# Self-study: an antibody against Snakin-2

Picture an arginine on a helix of Snakin-2, a cysteine-rich antimicrobial protein from plants, with more arginines and lysines crowded around it. The binder is an antibody Fv, with a heavy chain (HC) and a light chain (LC). Everything below, structures and outcomes alike, comes from computed models of the interface, not from measurement.

Target, Snakin-2: MQVNSNQAASYVPGNNIDCGGACHARCSLSSRPRLCKRACGSCCARCKCVPQGTSGNLDTCPCYATLTTRGGRRKCP

Starting binder: VH: QVQLKESGPGLVQPSQTLSLTCTVSGFSLTSDSVNWVRQATGRGLEWMGGVWTGGNTYYNSALKSRLTITRDTSKSQVFLKMHSLQSEDTATYYCARFELGDDDDEPARDAWGQGTTVTVSS VL: DIQMTQSPASLSASLGETVTIECRASEDIFDQLAWYQQKPGKSPQLLIYNADNLETGVPSRFSGSGSGTQYSLKINSLQSEDVASYFCQHGFFKRYTFGGGTKLELK

In silico complex, binder last:
Amino acid sequence: MQVNSNQAASYVPGNNIDCGGACHARCSLSSRPRLCKRACGSCCARCKCVPQGTSGNLDTCPCYATLTTRGGRRKCP
Amino acid sequence: QVQLKESGPGLVQPSQTLSLTCTVSGFSLTSDSVNWVRQATGRGLEWMGGVWTGGNTYYNSALKSRLTITRDTSKSQVFLKMHSLQSEDTATYYCARFELGDDDDEPARDAWGQGTTVTVSS
Amino acid sequence: DIQMTQSPASLSASLGETVTIECRASEDIFDQLAWYQQKPGKSPQLLIYNADNLETGVPSRFSGSGSGTQYSLKINSLQSEDVASYFCQHGFFKRYTFGGGTKLELK
């Protein structure tokens, strides 16, 4: 039974990304889900990419990985 | 101090092209976006389009076919040209900065010009 | 494009009353919603951003709430200077939409 390689419900980088669904998944473990979804949604709209999983995988979305707030902190969760 | 100021003709004829200028001070066009919004008398606000920090422009789909927004960063100016004016284009035209905070701890940097009234009449 | 439906279109209320203005989005906007006040002959002024963050200098009798597709602006203890039109606005990067507006008048 193959369950791990084809079971990714996560979203794939591209112009057709569902930012709502992708950010819901990305932010599902956040202690501040409203802030997480707002930031993720903004980043997804710009980058057309959200890393898979609830954390990490930033190398799959270089644009998402590099955006910063006005204060210089990483913008995208 | 941040300021935006609209300038251009107040009266234009139908079918002509509207040309407006937004002159900004207190911030750089490469650091914050500038948007155009219009409002017919007694009506709601309509976002027309804007120019973002990298120079890309984005437009309201209803106006895209006749609207061009450009900028000159060295003069701190943003320009609006709208072709084929009709009477329903009579409105007050604003330029504005919509830089809302990225999180709950960052203040917004929203700023609006005073507006310029454009009447389209024969 | 996201549609923003604002209600009511007009509202009459007395001094000291509490009023509520509603804004509905056609899809989840992730709390990326602002409220503006516009007095006659003036430019719009930001009251609330990100659904419930009060802009600097705005009286605390103004508050925002909501999530998903449903958002509200509340004005407690209405005062005469609150006579204005009110607009909700949604904007993701590159796109903005305003609600149709609510004209608030004193009885």

That arginine is the target's R38, and residues are counted straight along each chain. In the starting model, HC D104 forms a salt bridge with R38, while LC Q32 and N50 lie against it. Try to answer each question before reading on.

1. Which direction does binding move with the substitutions HC G101P and LC Q32R?

Prediction: Nowhere; it stays flat, and the starting design is kept. HC position 101, in CDR-H3, has no steady target contact before or after. In CDR-L1, Q32 hydrogen-bonds to the backbone of target R38 and rests on it; R32 keeps only the resting contact. Perhaps that remaining contact offsets the lost bond and the nearness of two positive charges.

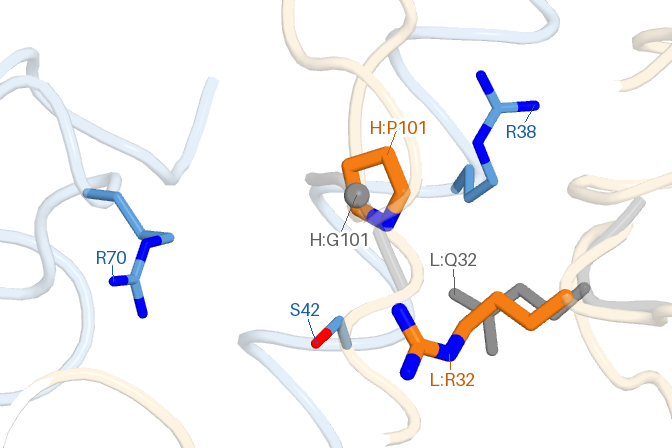
LC Q32R and HC G101P near target R38, S42 and R70, with old side chains gray, new ones orange and target residues blue. In every panel, a dashed line is a polar contact in that particular model; the text goes by what most predictions agree on, which may be fewer bonds.

2. True or false: LC F93P would boost the binder's affinity for the target.

Prediction: False; affinity stays level, and F93 is kept. In CDR-L3, F93 lies against target R46, whereas P93 only grazes S42 and K75. Proline is smaller and not aromatic, so weaker contact is unsurprising. New contacts from HC E99 to R70 and from LC F92 to S42 may make up the difference.

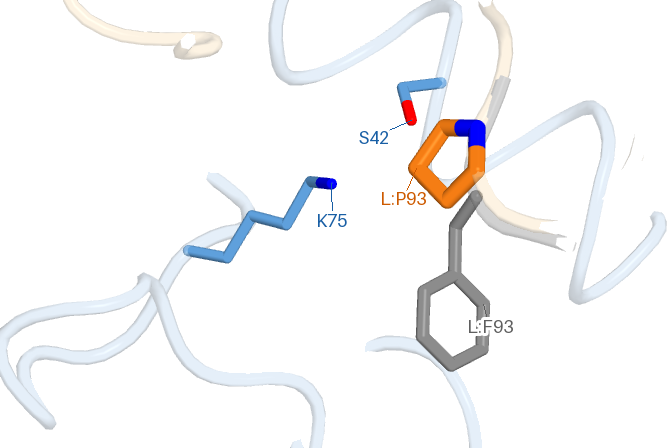
LC F93P near target S42 and K75, with the old binder laid onto the new pose.

3. Would the binder bind better or worse after HC E99D and HC D102E?

Prediction: Better, and both substitutions are carried forward. Both sit in CDR-H3 and keep their negative charge. D99 gains a salt bridge with target R70. D102 bridges K75; E102 bridges both K75 and R46 and also hydrogen-bonds to S42. The longer glutamate may reach more partners, but the pair was tried together, so neither earns sole credit.

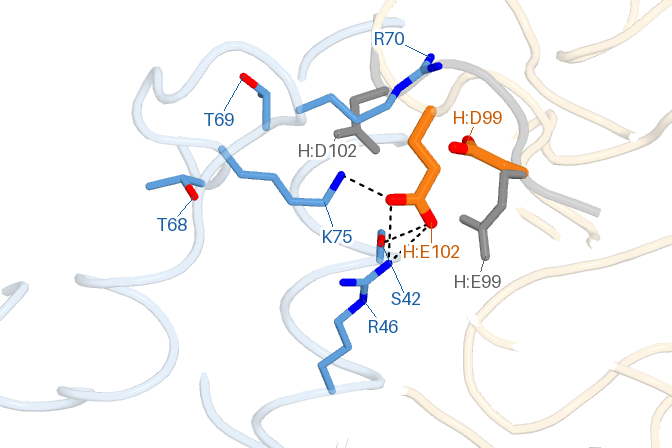
HC D102E and HC E99D near target S42, R46, T68, T69, R70 and K75.

4. Assuming the variant with HC R109S and LC F93S were built, would it beat the best design so far at binding the target?

Prediction: Probably not; it would fall far short, and neither substitution is kept. In the best design so far, HC R109 in CDR-H3 lies along target R70 despite their matching charges, and LC F93 covers R46. Serine is small and polar, so both contacts may be lost. The model gives no reliable placement for the variant, though, so its contacts cannot settle the cause.

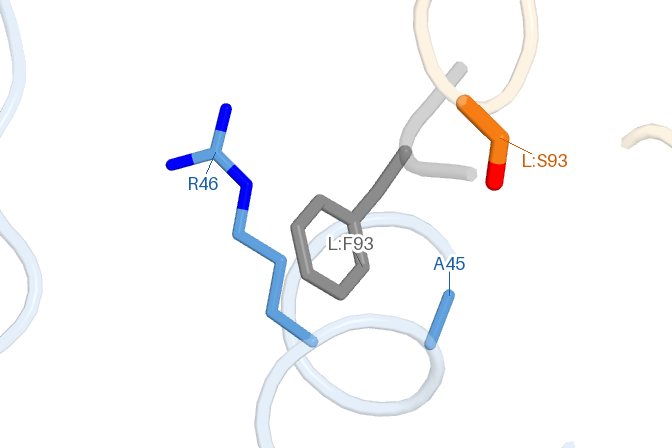
LC F93S near target A45 and R46.

5. Which direction does binding move with LC F93L?

Prediction: Upward, and L93 is carried forward. F93 touches only target R46, while L93 reaches S42, A45 and R46. A flexible nonpolar side chain plausibly suits the small A45 beside the arginine. Some heavy-chain contacts are lost, including R109 against R70, yet this single substitution accounts for the whole predicted gain.

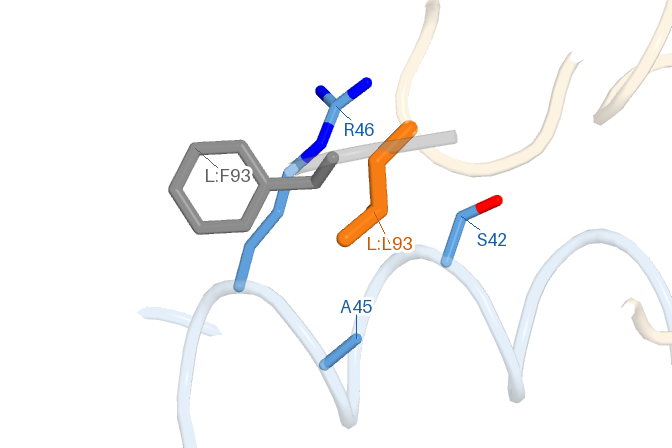
LC F93L near target S42, A45 and R46.

6. True or false: HC D99N with HC D103S would boost the binder's affinity for the target.

Prediction: False; affinity goes down, and both aspartates stay. In CDR-H3, D99 bridges target R70 and D103 bridges K75. N99 has no steady contact, and S103 only brushes L35 and R38. Both replacements are uncharged, so the likeliest reason is the loss of two salt bridges. The pair does not show which loss matters more.

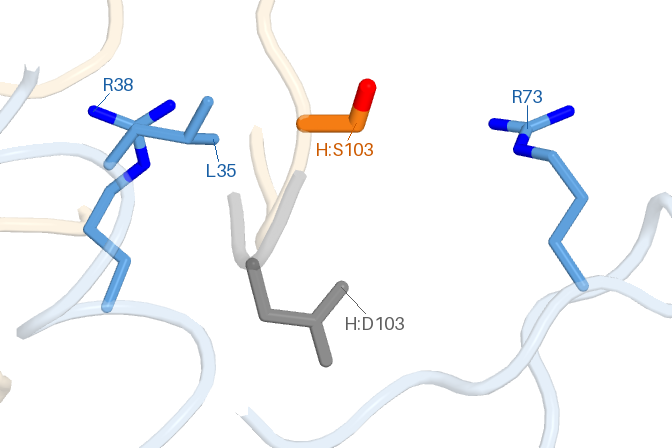
HC D103S near target L35, R38 and R73, with the old binder laid onto the new pose.

7. Would the binder bind better or worse after HC G101S and LC F30W?

Prediction: Worse, apparently, so G101 and F30 stay. In CDR-L1, F30 nestles against target C19, G20, K37 and G41; W30 keeps all four and adds C23. HC position 101 makes only slight contact either way. HC D103 trades its K75 salt bridge for one with R73, and D104 gains bridges to R32 and R38. These contacts do not explain the drop.

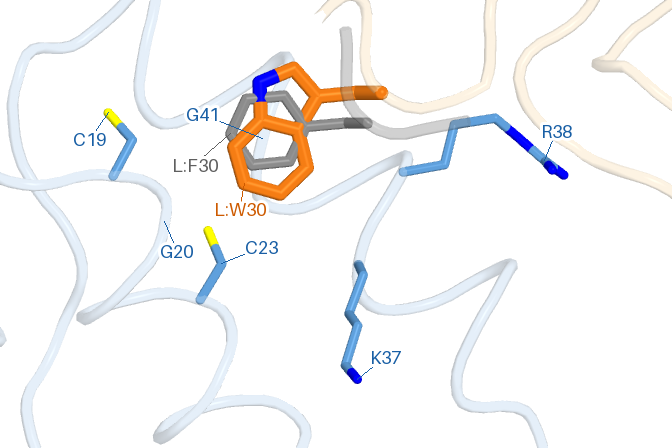
LC F30W near target C19, G20, C23, K37, R38 and G41.

8. Assuming the variant with LC F30V and LC D31N were built, would it beat the best design so far at binding the target?

Prediction: Probably not; it would fall far short, and both original residues stay. These CDR-L1 neighbors do different jobs: F30 covers target C19, G20, K37 and G41, while D31 bridges R34 and touches R38. Valine is smaller than phenylalanine, and asparagine has no charge, so either change could hurt. The variant is not placed reliably, which leaves the cause open.

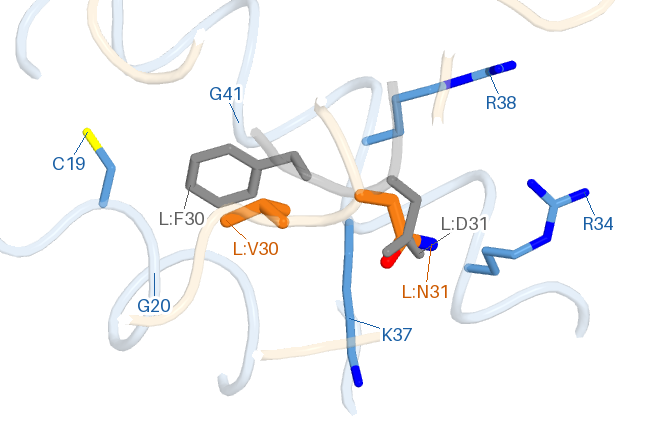
LC F30V and LC D31N near target C19, G20, R34, K37, R38 and G41.

9. Which direction does binding move with HC W52E and LC F92L?

Prediction: Upward, and both substitutions are carried forward. HC position 52, in CDR-H2, has no steady target contact before or after. In CDR-L3, F92 lies on target G41 and A45, and L92 on S42 and A45. Other light-chain contacts come and go. An added negative charge may favor such a positive surface, but the contacts do not prove it.

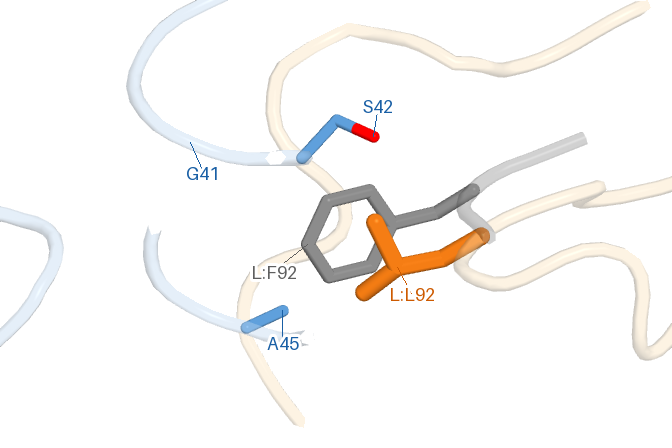
LC F92L near target G41, S42 and A45.

10. True or false: LC Q32R with LC K94F would boost the binder's affinity for the target.

Prediction: False; affinity stays level, and Q32 and K94 stay. R32 still lies against target R38 and hydrogen-bonds to S42, but loses Q32's bond to the R38 backbone. In CDR-L3, K94 touches nothing steadily, while F94 rests on R46. Heavy-chain gains at R70 and losses at R38 and K75 may roughly cancel.

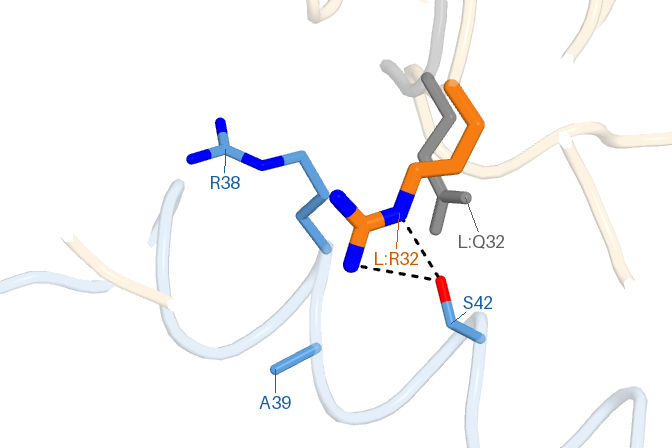
LC Q32R near target R38, A39 and S42.

11. Would the binder bind better or worse after LC G91L and LC L93P?

Prediction: Better, and both substitutions are carried forward. Both lie in CDR-L3. Position 91 has no steady target contact either way; at 93, contact shifts from target A45 and R46 to S42 and R46. Meanwhile, HC E52 gains a salt bridge with R46, a natural match of opposite charges that may contribute. The pair leaves individual credit unresolved.

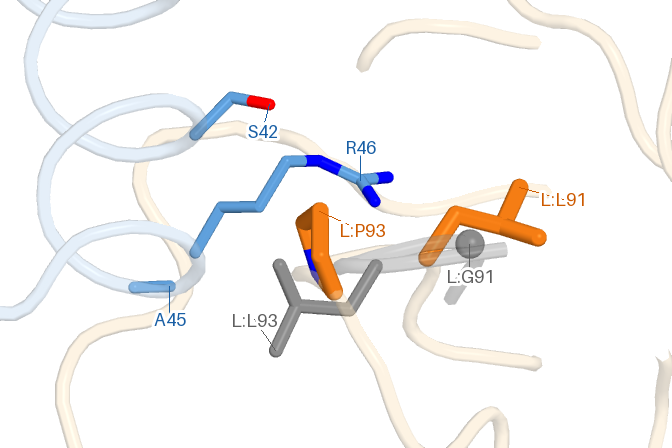
LC L93P and LC G91L near target S42, A45 and R46.

12. Assuming the variant with LC Q32R and LC P93I were built, would it beat the best design so far at binding the target?

Prediction: Most likely, yes, and both substitutions are carried forward. R32 again gives up the hydrogen bond to target R38's backbone while staying against that residue. I93 touches A45 and R46, where P93 touched S42 and R46. Isoleucine's larger nonpolar surface may help, although the two substitutions cannot be separated here.

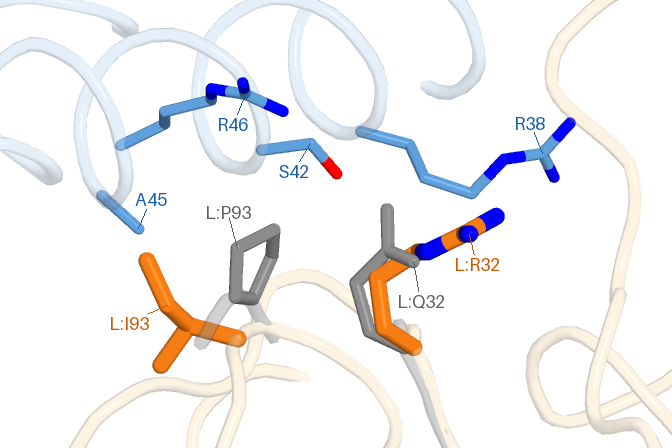
LC P93I and LC Q32R near target R38, S42, A45 and R46.

13. Which direction does binding move with HC D99R and LC L92Y?

Prediction: Downward, by a large margin, so D99 and L92 stay. D99 bridges target R70; R99 has no steady contact. Y92 touches G41 and A45 and hydrogen-bonds to the G41 backbone, while L92 rests on S42 and A45. Placing a positive charge near R70 is a plausible culprit, but the paired tyrosine prevents a firm verdict.

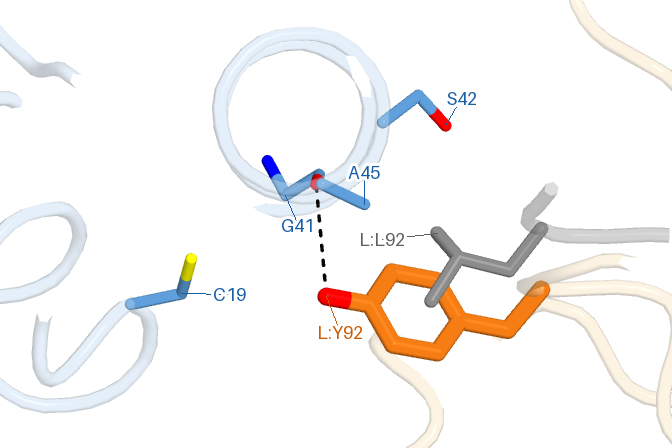
LC L92Y near target C19, G41, S42 and A45.

14. True or false: HC D104V, LC D52L and LC I93W together would boost the binder's affinity for the target.

Prediction: True, affinity goes up, and all three are carried forward. In CDR-H3, D104 bridges target R32, while V104 rests on L35. In CDR-L2, D52 bridges R34, while L52 simply lies against it. W93 keeps I93's contacts with A45 and R46. Better nonpolar contact may outweigh two lost salt bridges; HC D32 also gains one with R70. No single substitution can claim the result.

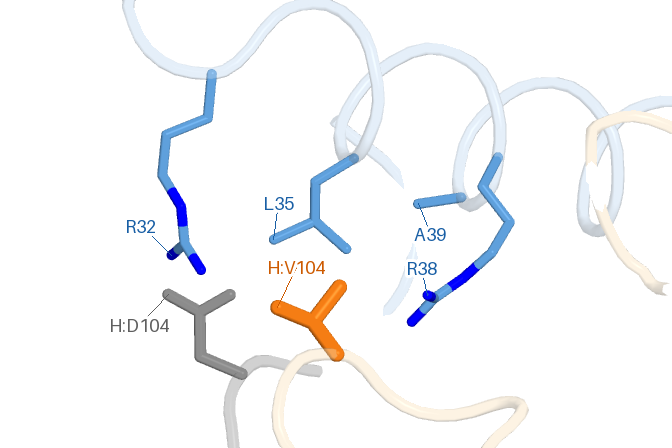
HC D104V near target R32, L35, R38 and A39, with the old binder laid onto the new pose.

15. Would the binder bind better or worse after HC R109S and LC N50G?

Prediction: Worse, by a large margin, so R109 and N50 stay. R109 lies along target R70, and N50, in CDR-L2, rests on R38. Serine and glycine are both much smaller, so lost contact is a reasonable suspicion. The variant has no trustworthy placement, however, and the blame cannot be divided.

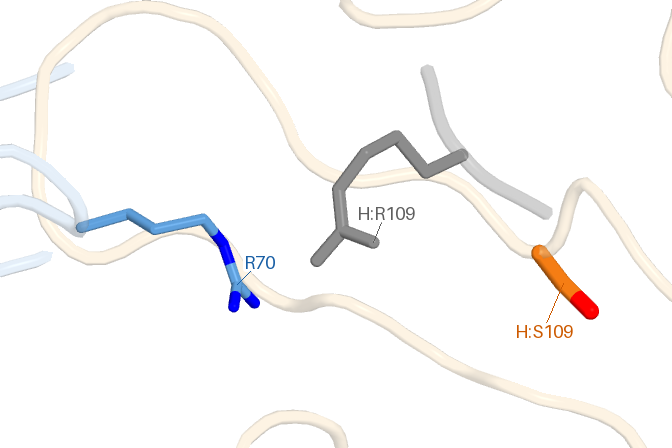
HC R109S near target R70, with the variant laid onto the earlier design's pose.

The overall best is the variant from question 14, predicted to bind far better than the starting design.

Final binder: VH: QVQLKESGPGLVQPSQTLSLTCTVSGFSLTSDSVNWVRQATGRGLEWMGGVETGGNTYYNSALKSRLTITRDTSKSQVFLKMHSLQSEDTATYYCARFDLGEDVDEPARDAWGQGTTVTVSS VL: DIQMTQSPASLSASLGETVTIECRASEDIFDRLAWYQQKPGKSPQLLIYNALNLETGVPSRFSGSGSGTQYSLKINSLQSEDVASYFCQHLLWKRYTFGGGTKLELK

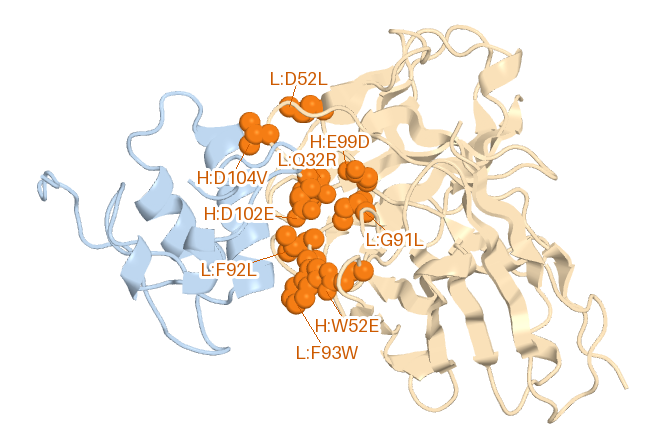
The whole final complex, with the target pale blue, the binder pale orange and the side chains that differ from the start shown as orange spheres.

What does this target want from a binder? The predictions favor acids facing its arginines and lysines. In the final model, HC D32 and D99 bridge R70, E52 bridges R46, E102 and D103 bridge K75, D105 bridges R32, and LC D31 bridges R34. Replacing D99 fails in both variants that try it, though always with a partner.

Acids are not needed everywhere: HC V104 meets L35, and LC L52 lies on R34, both within a winning trio. LC position 93 favors nonpolar side chains over A45 and R46. Only leucine's gain over phenylalanine is isolated; tryptophan arrives with partners. Leucine at LC 92 and phenylalanine at LC 30 also look worth keeping.

LC R32 is tolerated beside R38, so like charge is not always fatal. Be wary of small or polar replacements at HC R109 and LC 93, and of losing charge at HC D103 or LC D31. Those warnings rest on paired substitutions, so they remain suspicions rather than rules.